The starting design is a 78-residue minibinder with an N-terminal helix followed by β-strands, and it has no well-defined way of sitting on its target, RHTO0S09e04808g1_1 from Rhodotorula toruloides. All the structures and binding changes here come from computation, and none was observed in an experiment.

Target sequence: MPFEVVSTSNAPSAVGPYSQAIKTDSLVFVSGCVPLVPETMKVVEGGIEEQTEQAFKNFQAVVEASGCKLTDVVKTTVFLQSLGDFAKVNAIYSRIFGEHKPARSCVEVAKLPLGVLFEIEGIAQLPK

Starting binder: GPDLESRIRGAFAYFLDNLGMEDETYDDLLAQGRARVVILRQEYDPARDRLIVEVRATLRDEDGEIIDETNMNLVVPN

Structure prediction before any mutation:
């Protein structure tokens, strides 16, 4: 089997030609998580802090459904509507990962889906 | 029910946004005969006492050609 499709109801359903994550023999590739509430499929109320928290909650759910922990995440890419939010985002990011420090890119983009302020994707290493 | 329809609207809004159609709505497209959502199956999730409803969403252009079609899993409280 070349790879495994990861699907969990604890994160927003895929709504296009993509999977929540793809799991290979050694790596898990997690699609960009936006700050949707999985149960309603609506953007969480609030600003950058609330959106960052919800998107991370979704990201963690997909990582866990893949058989990984956040400490298994080796790379993140953070997409921001505004780098002016970086300090707030970085504080939440640091709290969630704790002492674990994945490789990271953080960039400002022209537009994010649904007009959200924050999106995160990542790569995790399967335990073994 | 009203919970399922609300979840369809949220999911379909995101589907439309992925296609660059964020100014359209599910309700308007449904009324035009351009959106269709069919239930494929339902599964009970006993761990969280909720239903997982798999649907197929289809979007068509004004000429009736499929723009995109995808399967989605929606969560409905039991």
């Amino acid at each position: 089997m070349p790879f495994e499709v990861v699907s969990t109801s604890n994160a927003p359903s895929a709504v296009g030609p993509y999977s929540q994550a793809i799991k290979t023999d050694s790596l898990v590739f997690v699609s960009g998580c936006v700050p949707l509430v999985p149960e309603t499929m609506k953007v969480v109320e609030g600003g950058i802090e609330e959106q960052t928290e919800q998107a991370f909650k979704n990201f963690q759910a997909v990582v866990e459904a893949s058989g990984c922990k956040l400490t298994d995440v080796v790379k993140t890419t953070v997409f921001l509507q505004s780098l002016g939010d970086f300090a707030k985002v970085n504080a939440i990011y640091s709290r969630i990962f704790g002492e674990h420090k994945p490789a990271r890119s953080c960039v400002e983009v022209a537009k994010l889906p649904l007009g959200v302020l924050f999106e995160i994707e990542g790569i995790a290493q399967l335990p073994k | 029910g009203p919970d399922l329809e609300s979840r369809i609207r949220g999911a379909f809004a995101y589907f439309l946004d992925n296609l660059g159609m964020e100014d359209e709505t599910y309700d308007d497209l449904l009324a035009q005969g351009r959106a269709r959502v069919v239930i494929l199956r339902q599964e009970y999730d006993p761990a969280r006492d909720r239903l997982i409803v798999e649907v197929r969403a289809t979007l068509r252009d004004e000429d009736g050609e499929i723009i995109d079609e995808t399967n989605m899993n929606l969560v409905v409280p039991n």

Each variant is built on, and compared with, the best design so far, which I'll call the template. Mutations always refer to the binder.

Y14S/I52V is predicted to impair binding. It replaces a large aromatic on the helix with a small polar side chain and trims a methyl group from a residue in the second strand. Neither the variant nor the template can be placed reliably on the target, so there are no contacts to explain the difference.

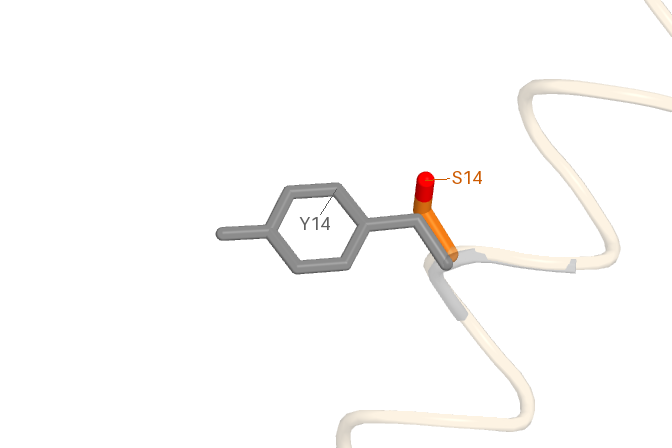
Y14S, with the old binder laid onto the new pose, the old side chain gray and the new one orange; target residues, blue in close-ups, are too distant to be drawn here. Throughout, dashed lines are the polar contacts of just the one model drawn; only those that persist from model to model count as bonds in the text.

A11H/F15L is also predicted to impair binding. These positions lie about a helical turn apart, and the pair adds a polar ring at one while removing an aromatic ring from the other. The placement stays uncertain, and either mutation could be responsible.

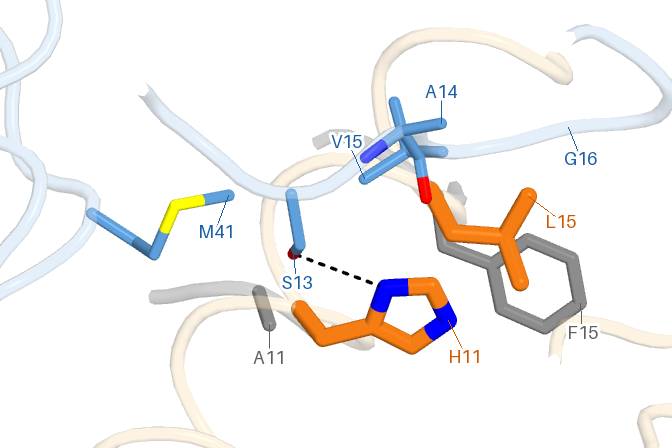
A11H/F15L, shown with target Ser13, Ala14, Val15, Gly16 and Met41.

With Y14M alone, the prediction is impaired binding. Methionine is hydrophobic but lacks tyrosine's flat ring and hydroxyl. Taken with Y14S/I52V, this suggests that the tyrosine is useful, although without a dependable pose it is hard to say how.

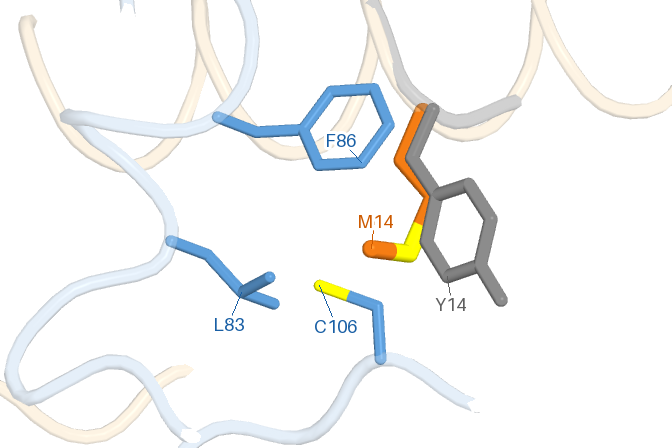
Y14M, with the old binder laid onto the new pose, beside target Leu83, Phe86 and Cys106.

F15Q, which puts a polar amide in place of a phenyl ring, is predicted to impair binding. The helix may need a hydrophobic residue here, either for its own packing or for the target, but the complex is again too uncertain to tell.

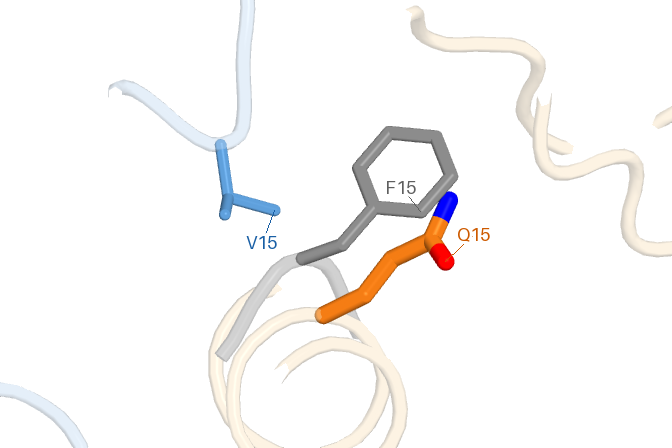
F15Q next to target Val15.

G10S is predicted to improve binding greatly, and it becomes the template. The binder now adopts a definite pose, in which Ser10 hydrogen-bonds to the backbone of target Thr40 and rests against target Met41. Glycine has no side chain to offer that loop, and its flexibility makes it costly in the middle of a helix. Serine may therefore help both by touching the target and by steadying the helix.

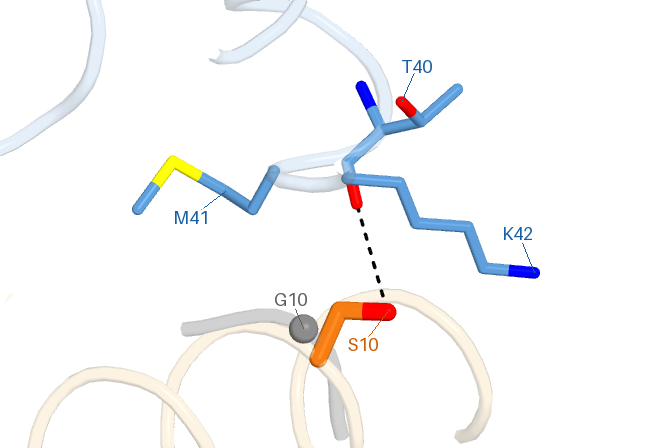
G10S with target Thr40, Met41 and Lys42.

On this new template, N18W/T70Y is predicted to impair binding severely. Beforehand, Asn18 on the helix grazes target Val15, and Thr70 on the third strand packs against the same valine. Afterwards there is no reliable pose. Two large aromatics may crowd that part of the target, though their effects cannot be separated.

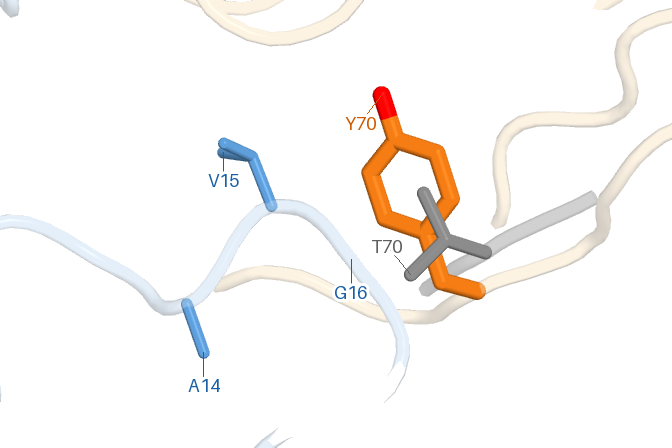
T70Y with target Ala14, Val15 and Gly16.

T70Q/N73Q is likewise predicted to impair binding sharply. In the template, Thr70 lies against target Val15 and Asn73 makes a backbone hydrogen bond to target Ser13; with the glutamines, the binder loses its defined position. Both variants that replace Thr70 fare badly, hinting that a compact, β-branched residue suits this strand, but each carries a second mutation.

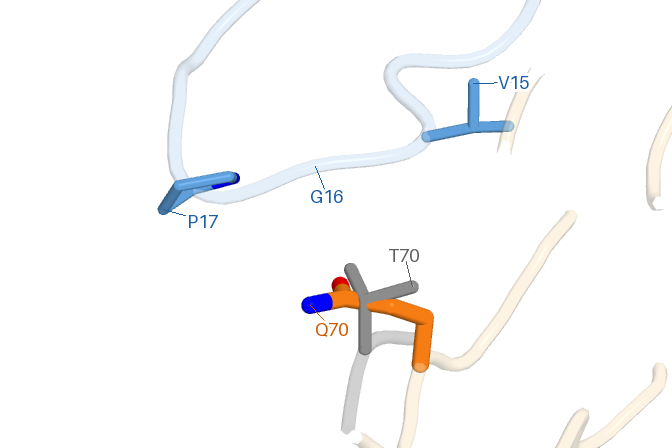
T70Q beside target Val15, Gly16 and Pro17.

The charge reversal R7E is predicted to impair binding greatly. Arg7, early in the helix, hydrogen-bonds to the backbone of target Glu39 and lies along both Glu39 and Thr40. A glutamate side chain cannot donate that bond and would bring negative charge up to an acidic residue. That plausibly explains why this single mutation leaves the pose unresolved.

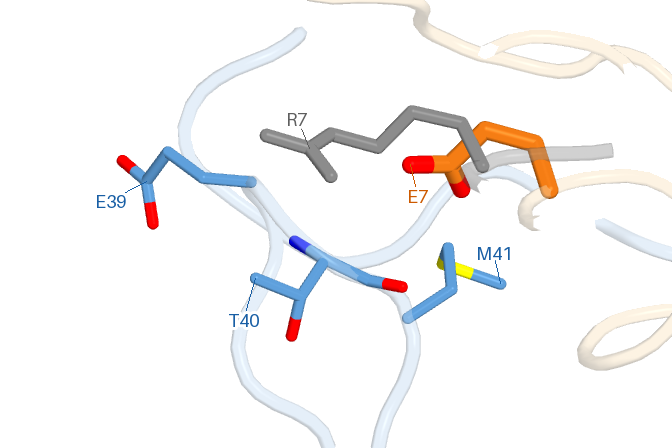
R7E with target Glu39, Thr40 and Met41.

D68V, in the third strand, is predicted to impair binding. Asp68 only brushes target Pro17, and the valine makes no consistent contact at all. The packing of binder Thr70 against target Val15 also disappears, so the cost may be indirect, through a shift in how the strand meets the target.

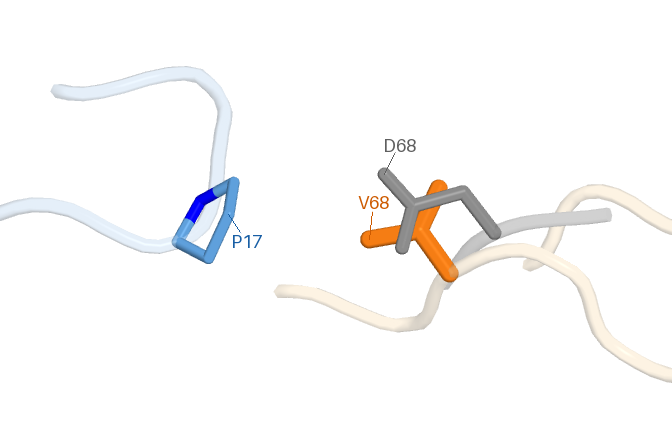
D68V near target Pro17.

N18L/D45E is predicted to improve binding, and both mutations pass into the template. Where Asn18 hardly reaches target Val15, Leu18 packs against target Pro113, whose nonpolar ring is a natural partner for leucine. Binder Thr70 also gains a hydrogen bond to the backbone of target Gly16. Position 45, in the first strand, has no lasting target contact before or after, so leucine is the likelier contributor, though it is not tested alone.

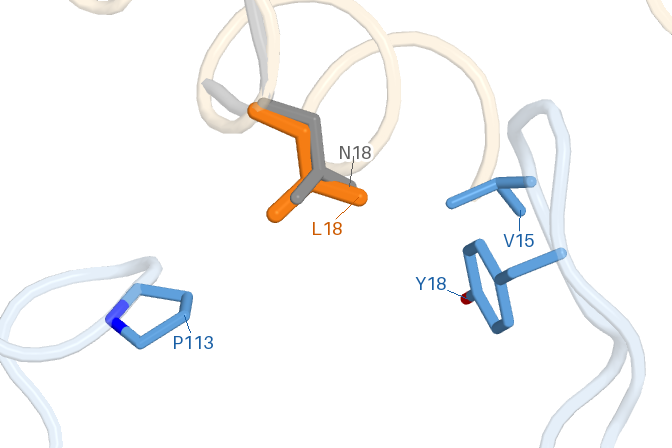
N18L among target Val15, Tyr18 and Pro113.

A11V is predicted to impair binding substantially. Valine touches target Met41 just as alanine does, but the losses show up elsewhere: binder Phe15 and Thr70 both come off target Val15, and Thr70 loses its bond to target Gly16. My reading is that there is little room at position 11, and that a branched side chain nudges the binder out of alignment.

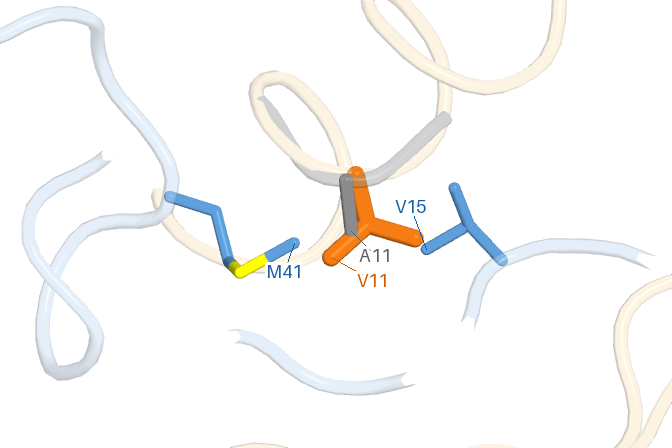
A11V with target Val15 and Met41.

For A11K/F15L, the prediction is badly impaired binding. The template has Ala11 against target Met41 and Phe15 against target Val15, whereas the variant has no trustworthy pose. A long, charged lysine seems a poor fit for this nonpolar spot, consistent with the other larger residues tried there, although Leu15 may share the blame.

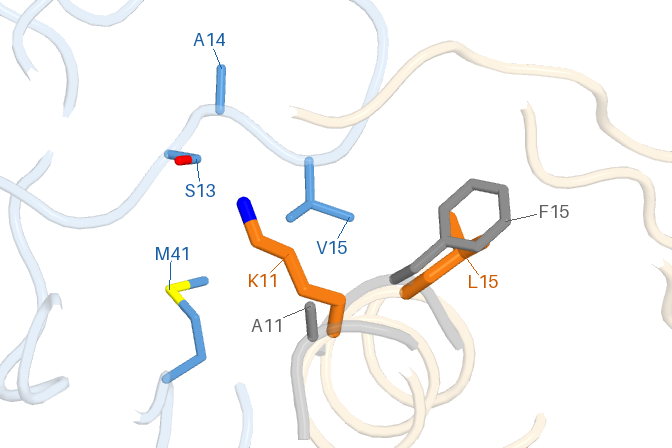
A11K/F15L with target Ser13, Ala14, Val15 and Met41.

F15M/D17S is predicted to improve binding, and the pair is carried forward. Met15 takes over phenylalanine's contact with target Val15. Ser17 keeps aspartate's packing and hydrogen bond with target Leu114, the bond going to its backbone, but gives up target Pro113, which binder Tyr14 now reaches. Removing a charge beside a hydrophobic patch could help, as could methionine's flexibility. Meanwhile, binder Ser10 loses its bond to target Thr40 and Ala11 leaves target Met41, so neither contact appears indispensable.

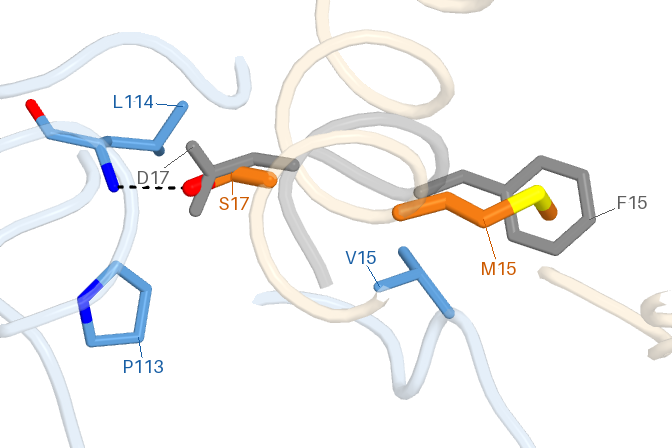
F15M/D17S with target Val15, Pro113 and Leu114.

R50V/N73Y is predicted to leave binding essentially unchanged, so the template stays. Arg50, in the second strand, hydrogen-bonds to target Asn10 and forms a salt bridge with target Glu39. Valine does neither, and binder Arg7 also stops packing against Glu39. However, binder Arg48 picks up a salt bridge to Glu39 and a hydrogen bond to target Ser9, which may compensate. Tyr73 retains the bond to target Ser13, as makes sense for a backbone interaction.

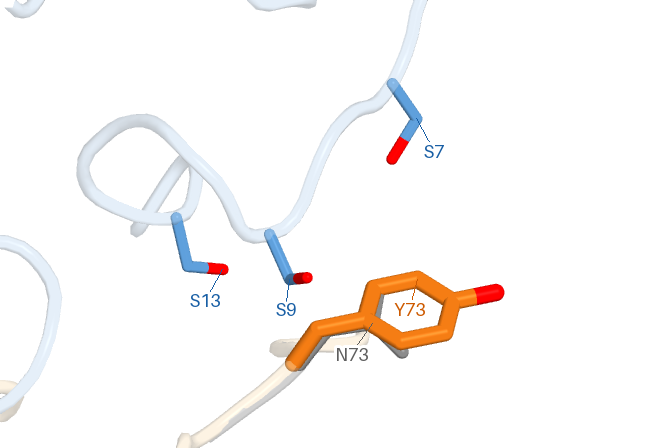
N73Y with target Ser7, Ser9 and Ser13.

L18V/N71L is predicted to impair binding. The contacts do not show why: position 18 still meets target Pro113, and position 71 still only skims target Ser13 and Ala14. Valine's shorter reach and lower helix propensity are possible causes, as is the new leucine on the third strand.

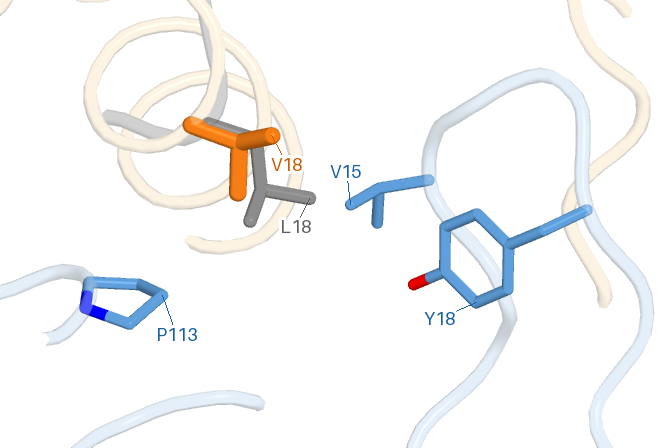
L18V with target Val15, Tyr18 and Pro113.

M15W makes no appreciable difference to predicted binding and is not kept. Tryptophan sits against target Val15 as methionine does, and the bond from binder Ser10 to the backbone of target Thr40 returns without a net benefit. Position 15 seems able to accommodate hydrophobic side chains of quite different shapes.

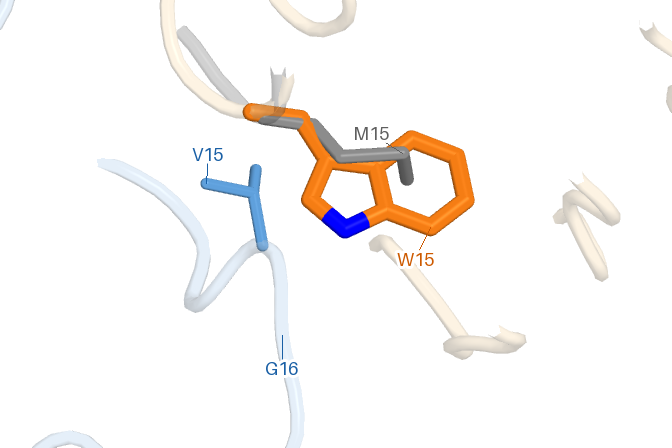
M15W beside target Val15 and Gly16.

M15F/R50E is predicted to impair binding heavily. Phe15 maintains the contact with target Val15, but Glu50 loses arginine's links to target Asn10 and Glu39. Binder Val75 also leaves Glu39, and Ser17 loses its bond to target Leu114. Added packing of binder Ala11 on target Met41 and binder Leu18 on target Tyr18 does not make up for this. Repulsion from Glu39, with no help from binder Arg48 this time, is a reasonable explanation, but the return to phenylalanine may also matter.

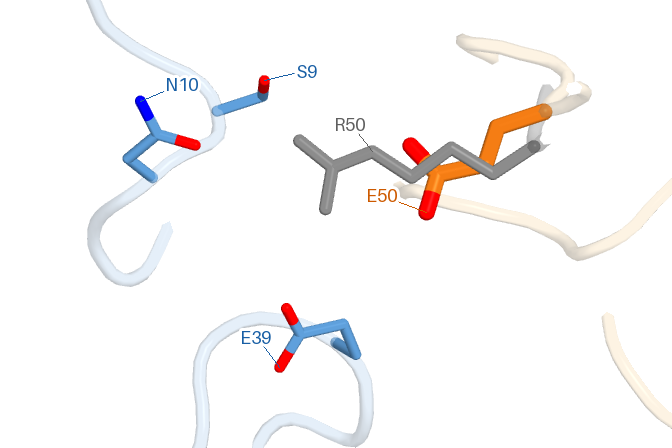
R50E with target Ser9, Asn10 and Glu39.

The best design overall is G10S/F15M/D17S/N18L/D45E. Together these mutations are predicted to improve binding greatly over the start, and the interface is modelled with confidence.

Final binder: GPDLESRIRSAFAYMLSLLGMEDETYDDLLAQGRARVVILRQEYEPARDRLIVEVRATLRDEDGEIIDETNMNLVVPN

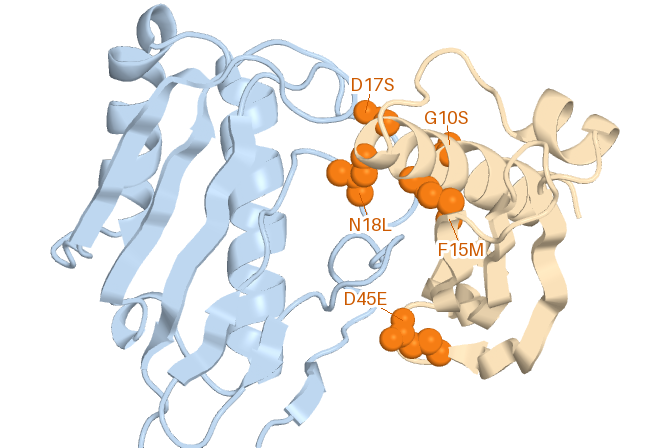
The whole final complex, with the target pale blue, the binder pale orange and the side chains that differ from the start as orange spheres.

The predictions favor a binder that covers the hydrophobic residues in this target's loops and adds polar contacts around them. On the helix, Tyr14 is central, touching target Val15, Val34, Leu36, Pro113 and Leu114. Beside it, the favored choices are a sizeable hydrophobic residue at 15 for target Val15, leucine at 18 for target Pro113, and a small hydrogen-bonding residue at 17 for target Leu114. Serine is much preferred to glycine at 10, next to target Met41. From the third strand, Thr70 and Met72 also close in on target Val15, while Thr70 bonds to target Gly16 and the backbone at 73 bonds to target Ser13.

Around that patch, complementary charges are favored: binder Glu22 pairs with target Lys111, and binder Arg7 and Arg50 engage target Glu39, with binder Val75 packed alongside. The computed results argue against acidic residues at 7 or 50, enlarging Ala11, replacing Tyr14, and putting glutamine at 15 or valine at 68. Bulkier replacements for Thr70 also look risky, although that evidence comes only from paired mutations.